Q: What surface of the target does this binder cover?

A: It lies across a face of beta strands and adjoining loops on a DUF3108 domain-containing protein from Gemmatimonadetes, where nonpolar and charged side chains mingle. All structures and binding outcomes here are computed predictions, not measurements.

Q: The target sequence is: MRLLGALLLSPLLAGLPAPPPLSAQELDAGHLYLREAGRRVGTERFRVWRTGSTVNAAASVEMVQRTAWLVRLQMDPDLLPVKYEIREGVSAIVSGERFPDRVRFHFATPEGERWKHYPVQDAAAILERGVAHHYLVLVRALRAAPDGRLRAILPLDNRTVTVRLAARTEESVSLGEESVDATRYDVEMEGARHRVWLDADDRLLRVLDAEGREALRAPAGS

The starting binder, a 126-residue nanobody, is: EVQLVESGGGLVQPGGSLRLSCAASGRTFSLDVMAWFRQAPGQEREFVAGIILAIGFTLYADSVRGRFTNSRDNSKNTLYLQMNSLRAEDTAVYYCAAGTLRFGSGTLRAENYDYWGQGTLVTVSS

Predicted starting complex, target first:
């Protein structure tokens, strides 16, 4: 047995240098300007990262007329949702958890608590309309799906939908004065198309949903 | 291993201000959250404020929202708690804590934090 192999990933005994820290692989992080009808209505700051076999997403969603949300999604290596949460301040207003046969959601209102369950065959993704980084995860999951289709839960909309990758197009996205090469993915759900632009490193540049809500990546340093 | 060192506590009159610091060292890349807890005599530790390190978003207990502000310096190694409009009920030992991010009420529960400082006393009295 090799006793000194940090390169061999063996843990070291007490009195030696501590083991290397657990690495996180950043998949994307950024700031998005949120717009409706041509007006800035908020921002989303997000990060998606992998630690071991877990993929994590966290974001603050700050809209001009709403208390800021902390939105969190934990996934397995295949991007299947495991845990989900929306918080307003310290209050978890939506919580989700995967079990072997179902995903259970808990909704907290001022009047009390309510639960909703979905069978796991409906739970290949989670999407909230107006939470742009969910579309990044959705596109990655759709590209990995054998038929380009999956079932997604829309927790705040209290329903499930079939989502399909309908088209893929290479084009440029304007980010301020810069033009960035992108792949546009057309995602179809409920008879309408939502567009998601990723760069060559699969970083989220833009989302334009079927209702005209837009998220656009802010320049670095914003 | 992560080490946390608090400073900045002291005696202050009601309505006054203090700024607490928590310097973190060691393997801080493994951390998801840093938080402030406080403990008054005869009470359990209670959550005061926390920051989600991945996105810099701060959670506040209702009792301190609007009066206390978390921030961190550019190095990401030091967390600050600016405490304004202090009241007698804010008297407590304030602890810095760090760990992994839990879902649900776990972020607010002291038992779910792996690393703790030794605390700094804040006394608010006339």
């Amino acid at each position: 047995m090799r006793l000194l192999g940090a390169l061999l990933l063996s843990p070291l005994l007490a009195g030696l240098p501590a083991p290397p820290p657990l690495s996180a692989q950043e998949l994307d992080a950024g700031h998005l300007y949120l717009r409706e009808a041509g007006r800035r209505v908020g921002t989303e700051r997000f990060r998606v990262w992998r630690t071991g076999s877990t993929v994590n997403a966290a974001a603050s969603v700050e809209m001009v007329q709403r208390t800021a949300w902390l939105v969190r999604l934990q996934m397995d290596p295949d991007l299947l949702p495991v845990k989900y949460e929306i918080r307003e301040g310290v209050s978890a207003i939506v919580s989700g958890e995967r079990f072997p046969d179902r995903v259970r959601f808990h909704f907290a209102t001022p009047e009390g608590e309510r639960w909703k369950h979905y069978p796991v065959q409906d739970a290949a993704a989670i999407l909230e309309r107006g939470v742009a980084h969910h579309y990044l995860v959705l596109v990655r999951a759709l590209r990995a799906a054998p038929d380009g289709r999956l079932r997604a839960i829309l927790p705040l909309d209290n329903r499930t939908v079939t989502v399909r990758l309908a088209a893929r197009t290479e084009e440029s996205v304007s980010l301020g004065e810069e033009s960035v090469d992108a792949t546009r993915y057309d995602v179809e759900m409920e008879g309408a198309r939502h567009r998601v632009w990723l760069d060559a490193d699969d970083r989220l540049l833009r989302v334009l949903d079927a209702e005209g809500r837009e998220a656009l990546r802010a320049p670095a340093g914003s | 291993e992560v080490q946390l060192v608090e400073s900045g506590g002291g005696l202050v009159q009601p309505g006054g201000s203090l700024r607490l610091s928590c310097a973190a060292s060691g393997r801080t890349f493994s951390l998801d959250v840093m938080a402030w807890f406080r403990q008054a005599p005869g009470q359990e530790r209670e959550f005061v404020a926390g920051i989600i390190l991945a996105i810099g978003f701060t959670l506040y207990a209702d009792s301190v929202r609007g009066r206390f502000t978390n921030s961190r310096d550019n190095s990401k190694n030091t967390l600050y708690l600016q405490m304004n409009s202090l009241r007698a009920e804010d008297t407590a030992v304030y602890y810095c804590a760090a760990g992994t991010l839990r879902f649900g009420s776990g972020t607010l529960r002291a038992e779910n934090y792996d690393y703790w400082g030794q605390g700094t006393l804040v006394t608010v009295s006339s």

Numbering is sequential along each chain, with no antibody scheme. Each variant is compared with the parent sequence, the best design so far.

In CDR3, binder Phe103 rests against target Arg72, Gln74, Lys83, Tyr84 and Glu85. Is F103R better, worse or the same for binding?

A: Far worse, by prediction, with no reliable bound arrangement. Arginine probably suffers from losing the flat ring and bringing positive charge near target Arg72 and Lys83.

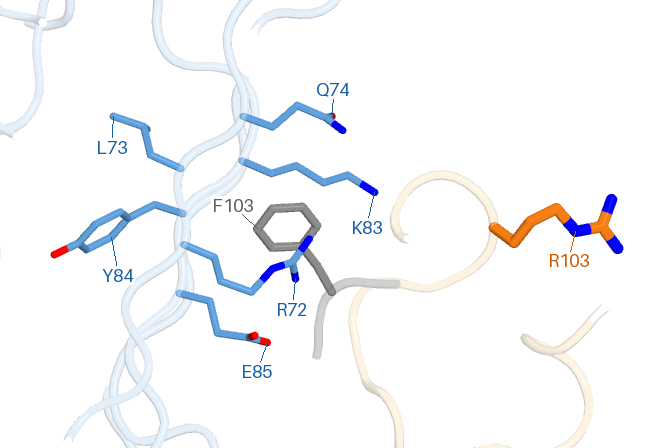
F103R is laid onto the parent's pose near target Arg72, Gln74, Lys83 and Glu85, with the old side chain gray, the new one orange and target residues blue. Here and below, any dashes link polar atoms that lie close in one sampled model; some don't hold up in repeat predictions, and the text doesn't count them.

Q: In CDR2, binder Phe57 touches target Ser60, Ala68 and Leu70. What is the expected outcome of F57T?

A: Probably much weaker binding. The binder cannot be placed with confidence. Small, polar threonine likely leaves this largely nonpolar patch uncovered.

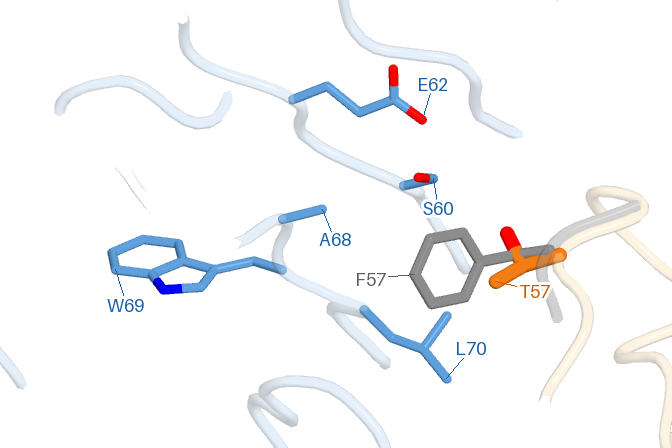
F57T is shown with target Ser60, Ala68, Trp69 and Leu70.

Q: The backbone of binder Gly104, in CDR3, hydrogen-bonds to target Glu85 and Arg87. Does G104Y improve on the parent sequence?

A: No, predicted binding declines sharply, and no dependable pose emerges. A backbone this close to the target may leave no room for tyrosine.

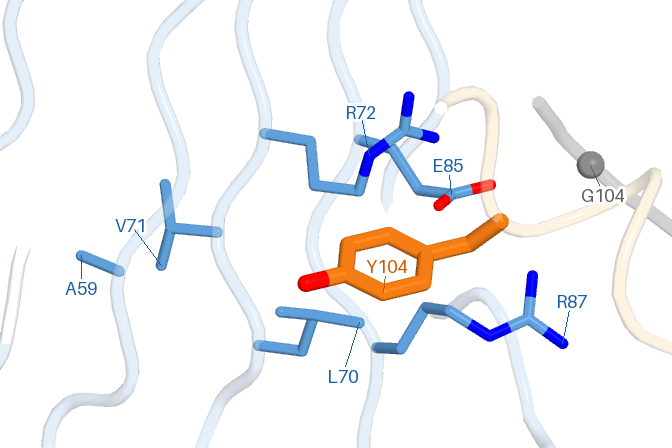
G104Y is laid onto the parent's pose near target Leu70, Arg72, Glu85 and Arg87.

Q: I only have budget for variants that improve binding. Does F57I, replacing the ring on target Ser60, Ala68 and Leu70, qualify?

A: It doesn't; computed binding goes far down, and the new contacts are uncertain. Hydrophobicity alone seems insufficient, perhaps because branched isoleucine lacks the ring's reach and flat face.

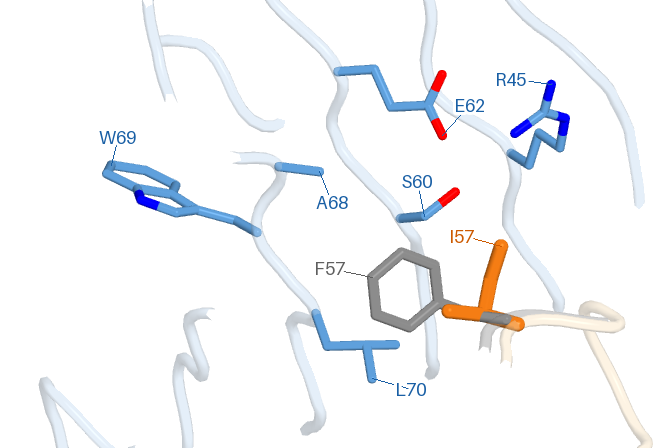
F57I is shown with target Ser60, Ala68, Trp69 and Leu70.

Q: F103Y adds a hydroxyl to the binder ring lying on target Arg72, Gln74 and Lys83 through Glu85. Is it better, worse or the same?

A: Much worse in the prediction, with no trustworthy placement. The ring's tip may sit where a hydroxyl cannot fit, or cannot replace the hydrogen bonds it makes in water.

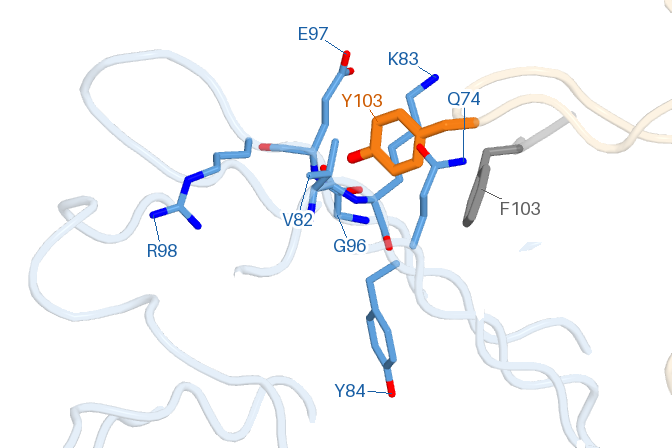
F103Y is laid onto the parent's pose near target Gln74, Val82, Lys83 and Tyr84.

Q: Binder Ile52, in CDR2, leans on target Leu70. What outcome is expected from I52V?

A: Probably improved binding, so this variant becomes the parent sequence. Valine only grazes Leu70, but binder Ile55 gains contact with target Arg45, binder Phe57 with target Trp69, and binder Leu59 with target Val90. Binder Ala54 loses target Trp49. Trimming one carbon may let the neighboring residues settle more closely.

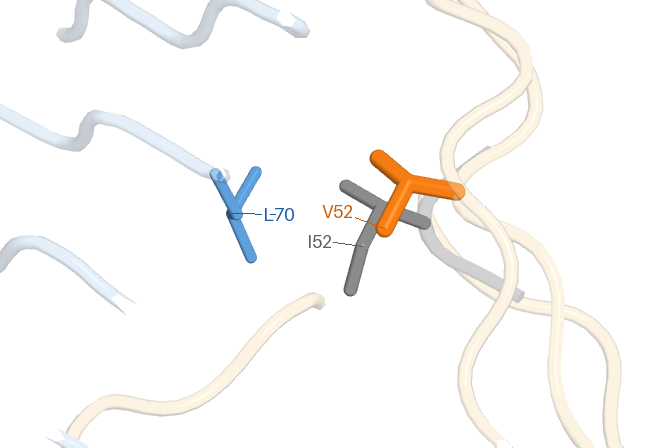
I52V is shown with target Leu70.

Q: Binder Thr107, in CDR3, has no consistent target contact. Compared with the new parent sequence, does T107F improve binding?

A: No, modelled binding declines, although the ring reaches target Arg87. Binder Phe47, in the framework, gains target Val90, binder Val52 closes on target Leu70, and binder Leu59 shifts from target Val90 to Gly89. These resemble the starting contacts, so the added bulk may undo part of the adjustment that follows I52V.

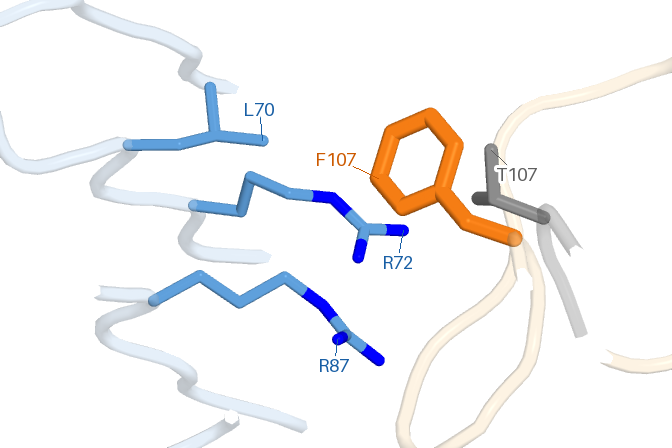
T107F is shown with target Leu70, Arg72 and Arg87.

Q: Binder Ile55, in CDR2, nestles among target Arg45, Phe46, Ala58, Ala59 and Ser60. Does I55S earn a place in a budget limited to improvements?

A: It doesn't; predicted binding falls steeply, leaving the pose unresolved. Serine is probably too small and polar to fill the space over the target's alanines.

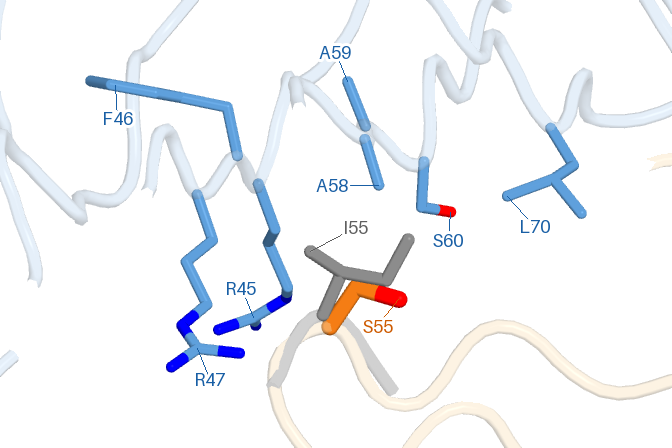
I55S is laid onto the parent's pose near target Arg45, Phe46, Ala58, Ala59 and Ser60.

Q: Binder Phe57 now covers target Ser60, Ala68, Trp69 and Leu70. Is F57M better, worse or the same?

A: Far worse, as computed, even though methionine touches the same residues. Binder Ala54 regains target Trp49, while binder Ile55 and Leu59 lose target Arg45 and Val90, respectively. Taken with threonine and isoleucine, this suggests the patch favors a broad, rigid ring.

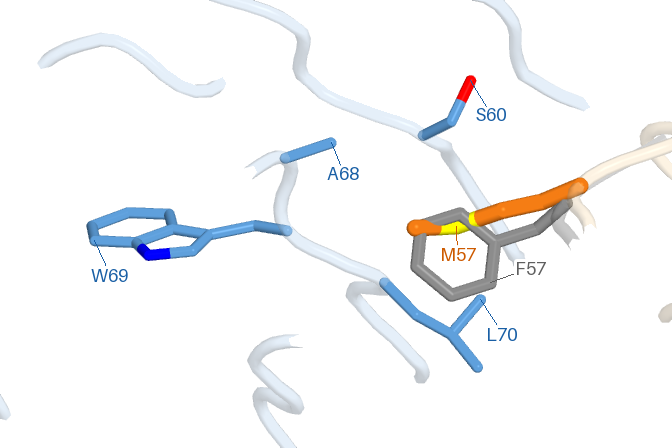
F57M is shown with target Ser60, Ala68, Trp69 and Leu70, the parent laid onto the new pose.

Q: G104A adds a methyl group where the binder backbone bonds to target Glu85 and Arg87. What is the expected result?

A: Probably greatly diminished binding, with no convincing pose. Since alanine and tyrosine both fare badly, the loop may need glycine's close approach or its unusual backbone angles.

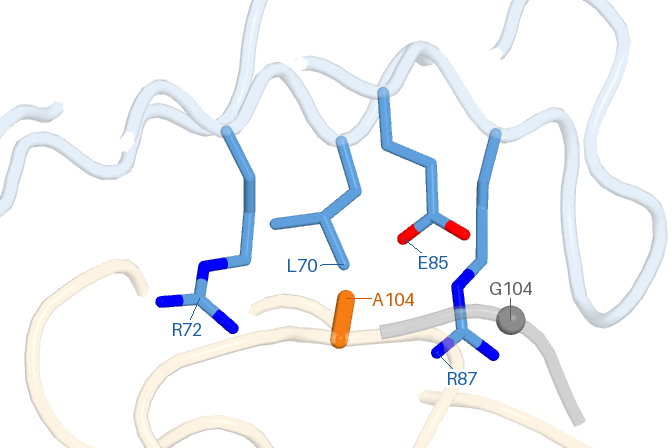
G104A is laid onto the parent's pose near target Leu70, Arg72, Glu85 and Arg87.

Q: I55W enlarges the binder side chain seated among target Arg45, Phe46 and Ala58 through Ser60. Does binding improve?

A: No, it is predicted to drop heavily, and the binder's position becomes uncertain. Tryptophan is likely too bulky, which together with serine points to a site suited to a medium-sized nonpolar group.

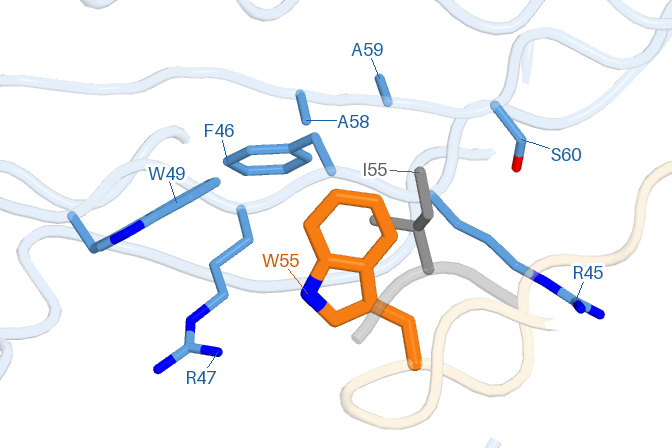
I55W is shown with target Arg45, Phe46, Arg47, Trp49 and Ala58 through Ser60.

Q: With I52V in place, binder Phe103 still lies on target Arg72, Gln74 and Lys83 through Glu85. Does F103R qualify for my budget in this background?

A: It doesn't; computed binding again goes far down, without a reliable pose. The CDR2 substitution apparently does not offset the missing ring or added charge.

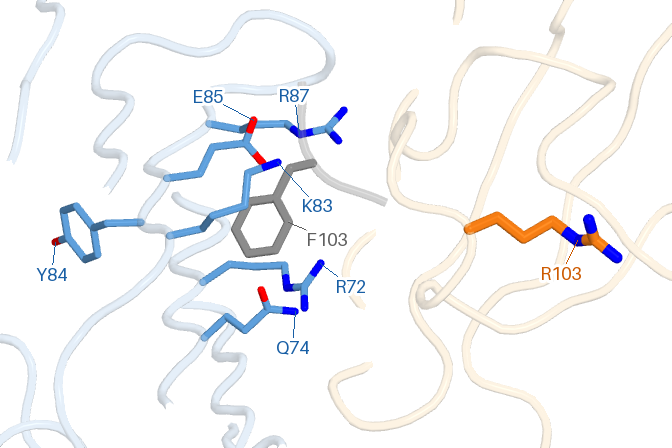
F103R is laid onto the I52V parent's pose near target Arg72, Gln74, Lys83 and Glu85.

Q: F103L puts an uncharged, nonpolar side chain at that same Arg72 and Lys83 patch of the target. Better, worse or the same?

A: Much worse, by prediction, and its contacts cannot be assigned. Arginine, tyrosine and leucine together suggest a need for a flat ring with no polar tip, able to lie along the carbon stems of the target's long side chains.

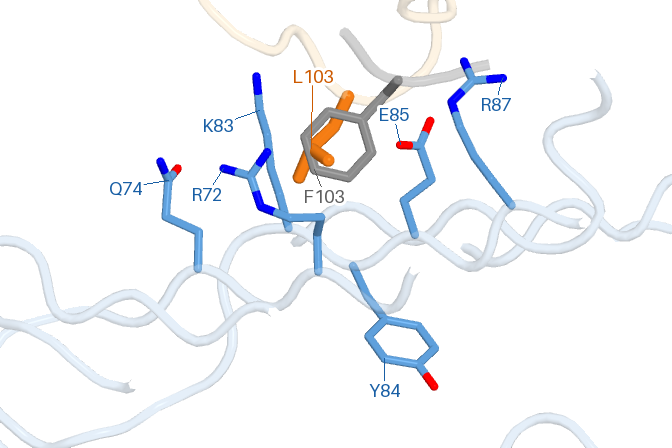
F103L is shown with target Arg72, Gln74, Lys83, Tyr84 and Glu85.

Q: Binder Val52 just brushes target Leu70. What should I expect from V52T?

A: Probably far weaker binding, with no settled pose. Threonine is close to valine in shape, so polarity is the likely cause. Isoleucine and valine may support nonpolar packing around CDR2 that a hydroxyl disturbs.

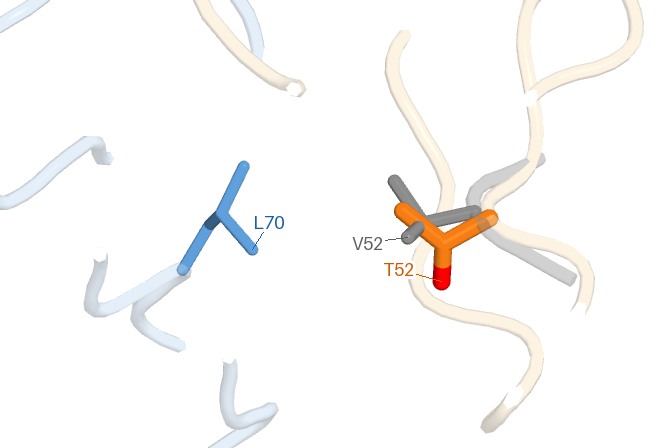
V52T is laid onto the parent's pose near target Leu70.

Q: In the parent sequence, binder Asp32 in CDR1 forms a salt bridge with target Arg47. Does D32E improve binding?

A: Yes, predicted binding improves, and D32E joins I52V in the parent sequence. Glutamate keeps the charge on a longer side chain, yet loses the salt bridge and only skims target Trp49. These contacts do not explain the gain.

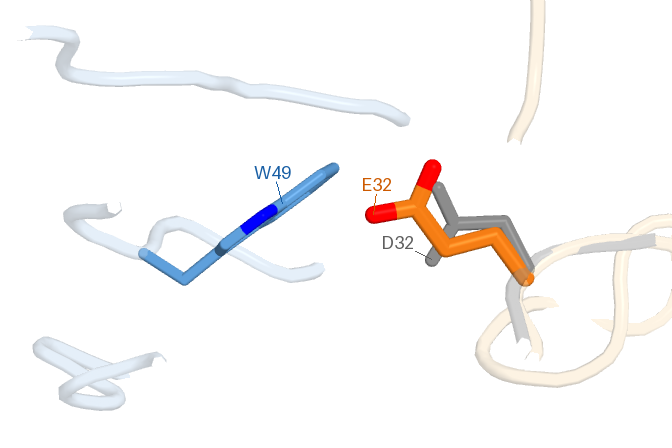
D32E is shown with target Trp49, the previous parent laid onto the new pose.

Q: Binder Tyr115, in CDR3, makes no lasting contact with the target. If I pay only for improvements, does Y115F qualify?

A: It doesn't; modelled binding is about flat, so tyrosine stays. Phenylalanine makes no steady contact either, suggesting the hydroxyl matters little to the interface.

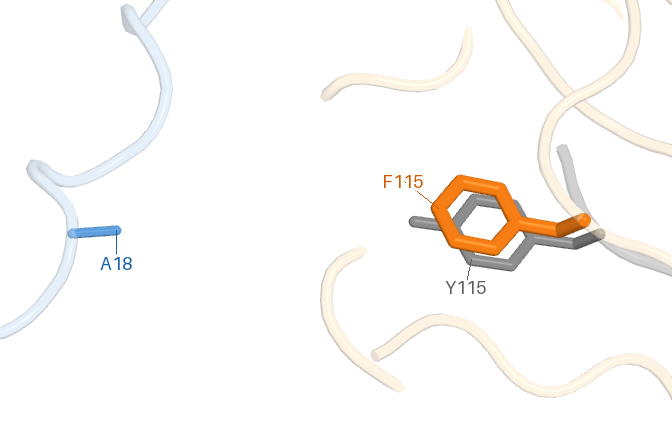
Y115F is shown with target Ala18.

Q: Binder Leu101, in CDR3, sits against target Arg72. Is L101P better, worse or the same?

A: Far worse in the prediction. The binder adopts a different pose, in which proline has no stable target contact. Its restricted backbone may reshape the loop carrying binder Phe103 and Gly104, besides removing leucine's packing.

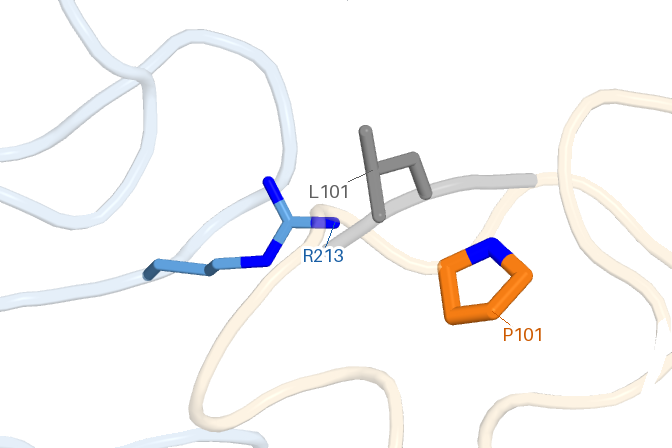
L101P is shown with target Arg213, the parent laid onto the new pose.

Q: Which design is best overall?

A: The one carrying I52V and D32E. It is predicted to bind far better than the start, with moderate confidence in the modelled interface.

Its sequence is: EVQLVESGGGLVQPGGSLRLSCAASGRTFSLEVMAWFRQAPGQEREFVAGIVLAIGFTLYADSVRGRFTNSRDNSKNTLYLQMNSLRAEDTAVYYCAAGTLRFGSGTLRAENYDYWGQGTLVTVSS

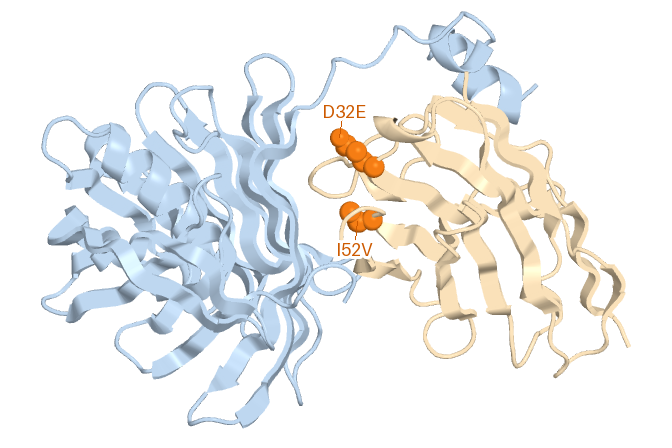
The final complex shows the target in pale blue and the binder in pale orange, with the D32E and I52V side chains as orange spheres.

Q: What does this target want from a binder?

A: The predictions favor closely fitted nonpolar side chains from CDR2 and CDR3. In CDR2, that means medium-sized Ile55 against target Arg45, Phe46 and Ala58 through Ser60, and aromatic Phe57 over target Ser60 and Ala68 through Leu70. In CDR3, it means the plain ring of Phe103 on target Arg72, Gln74 and Lys83 through Glu85, followed by Gly104, whose backbone bonds to target Glu85 and Arg87. Around these, binder Ala54 meets target Arg47, binder Leu101 meets target Arg72, and binder Leu59 and Leu108 meet target Val90.

The predicted gains come from conservative substitutions at binder positions that end up hardly touching the target: small, nonpolar valine at 52 and glutamate at 32. The predictions disfavor replacing Phe57 or Phe103, adding a side chain at 104, putting a small polar or very large residue at 55, and introducing a hydroxyl at 52, proline at 101 or a bulky ring at 107.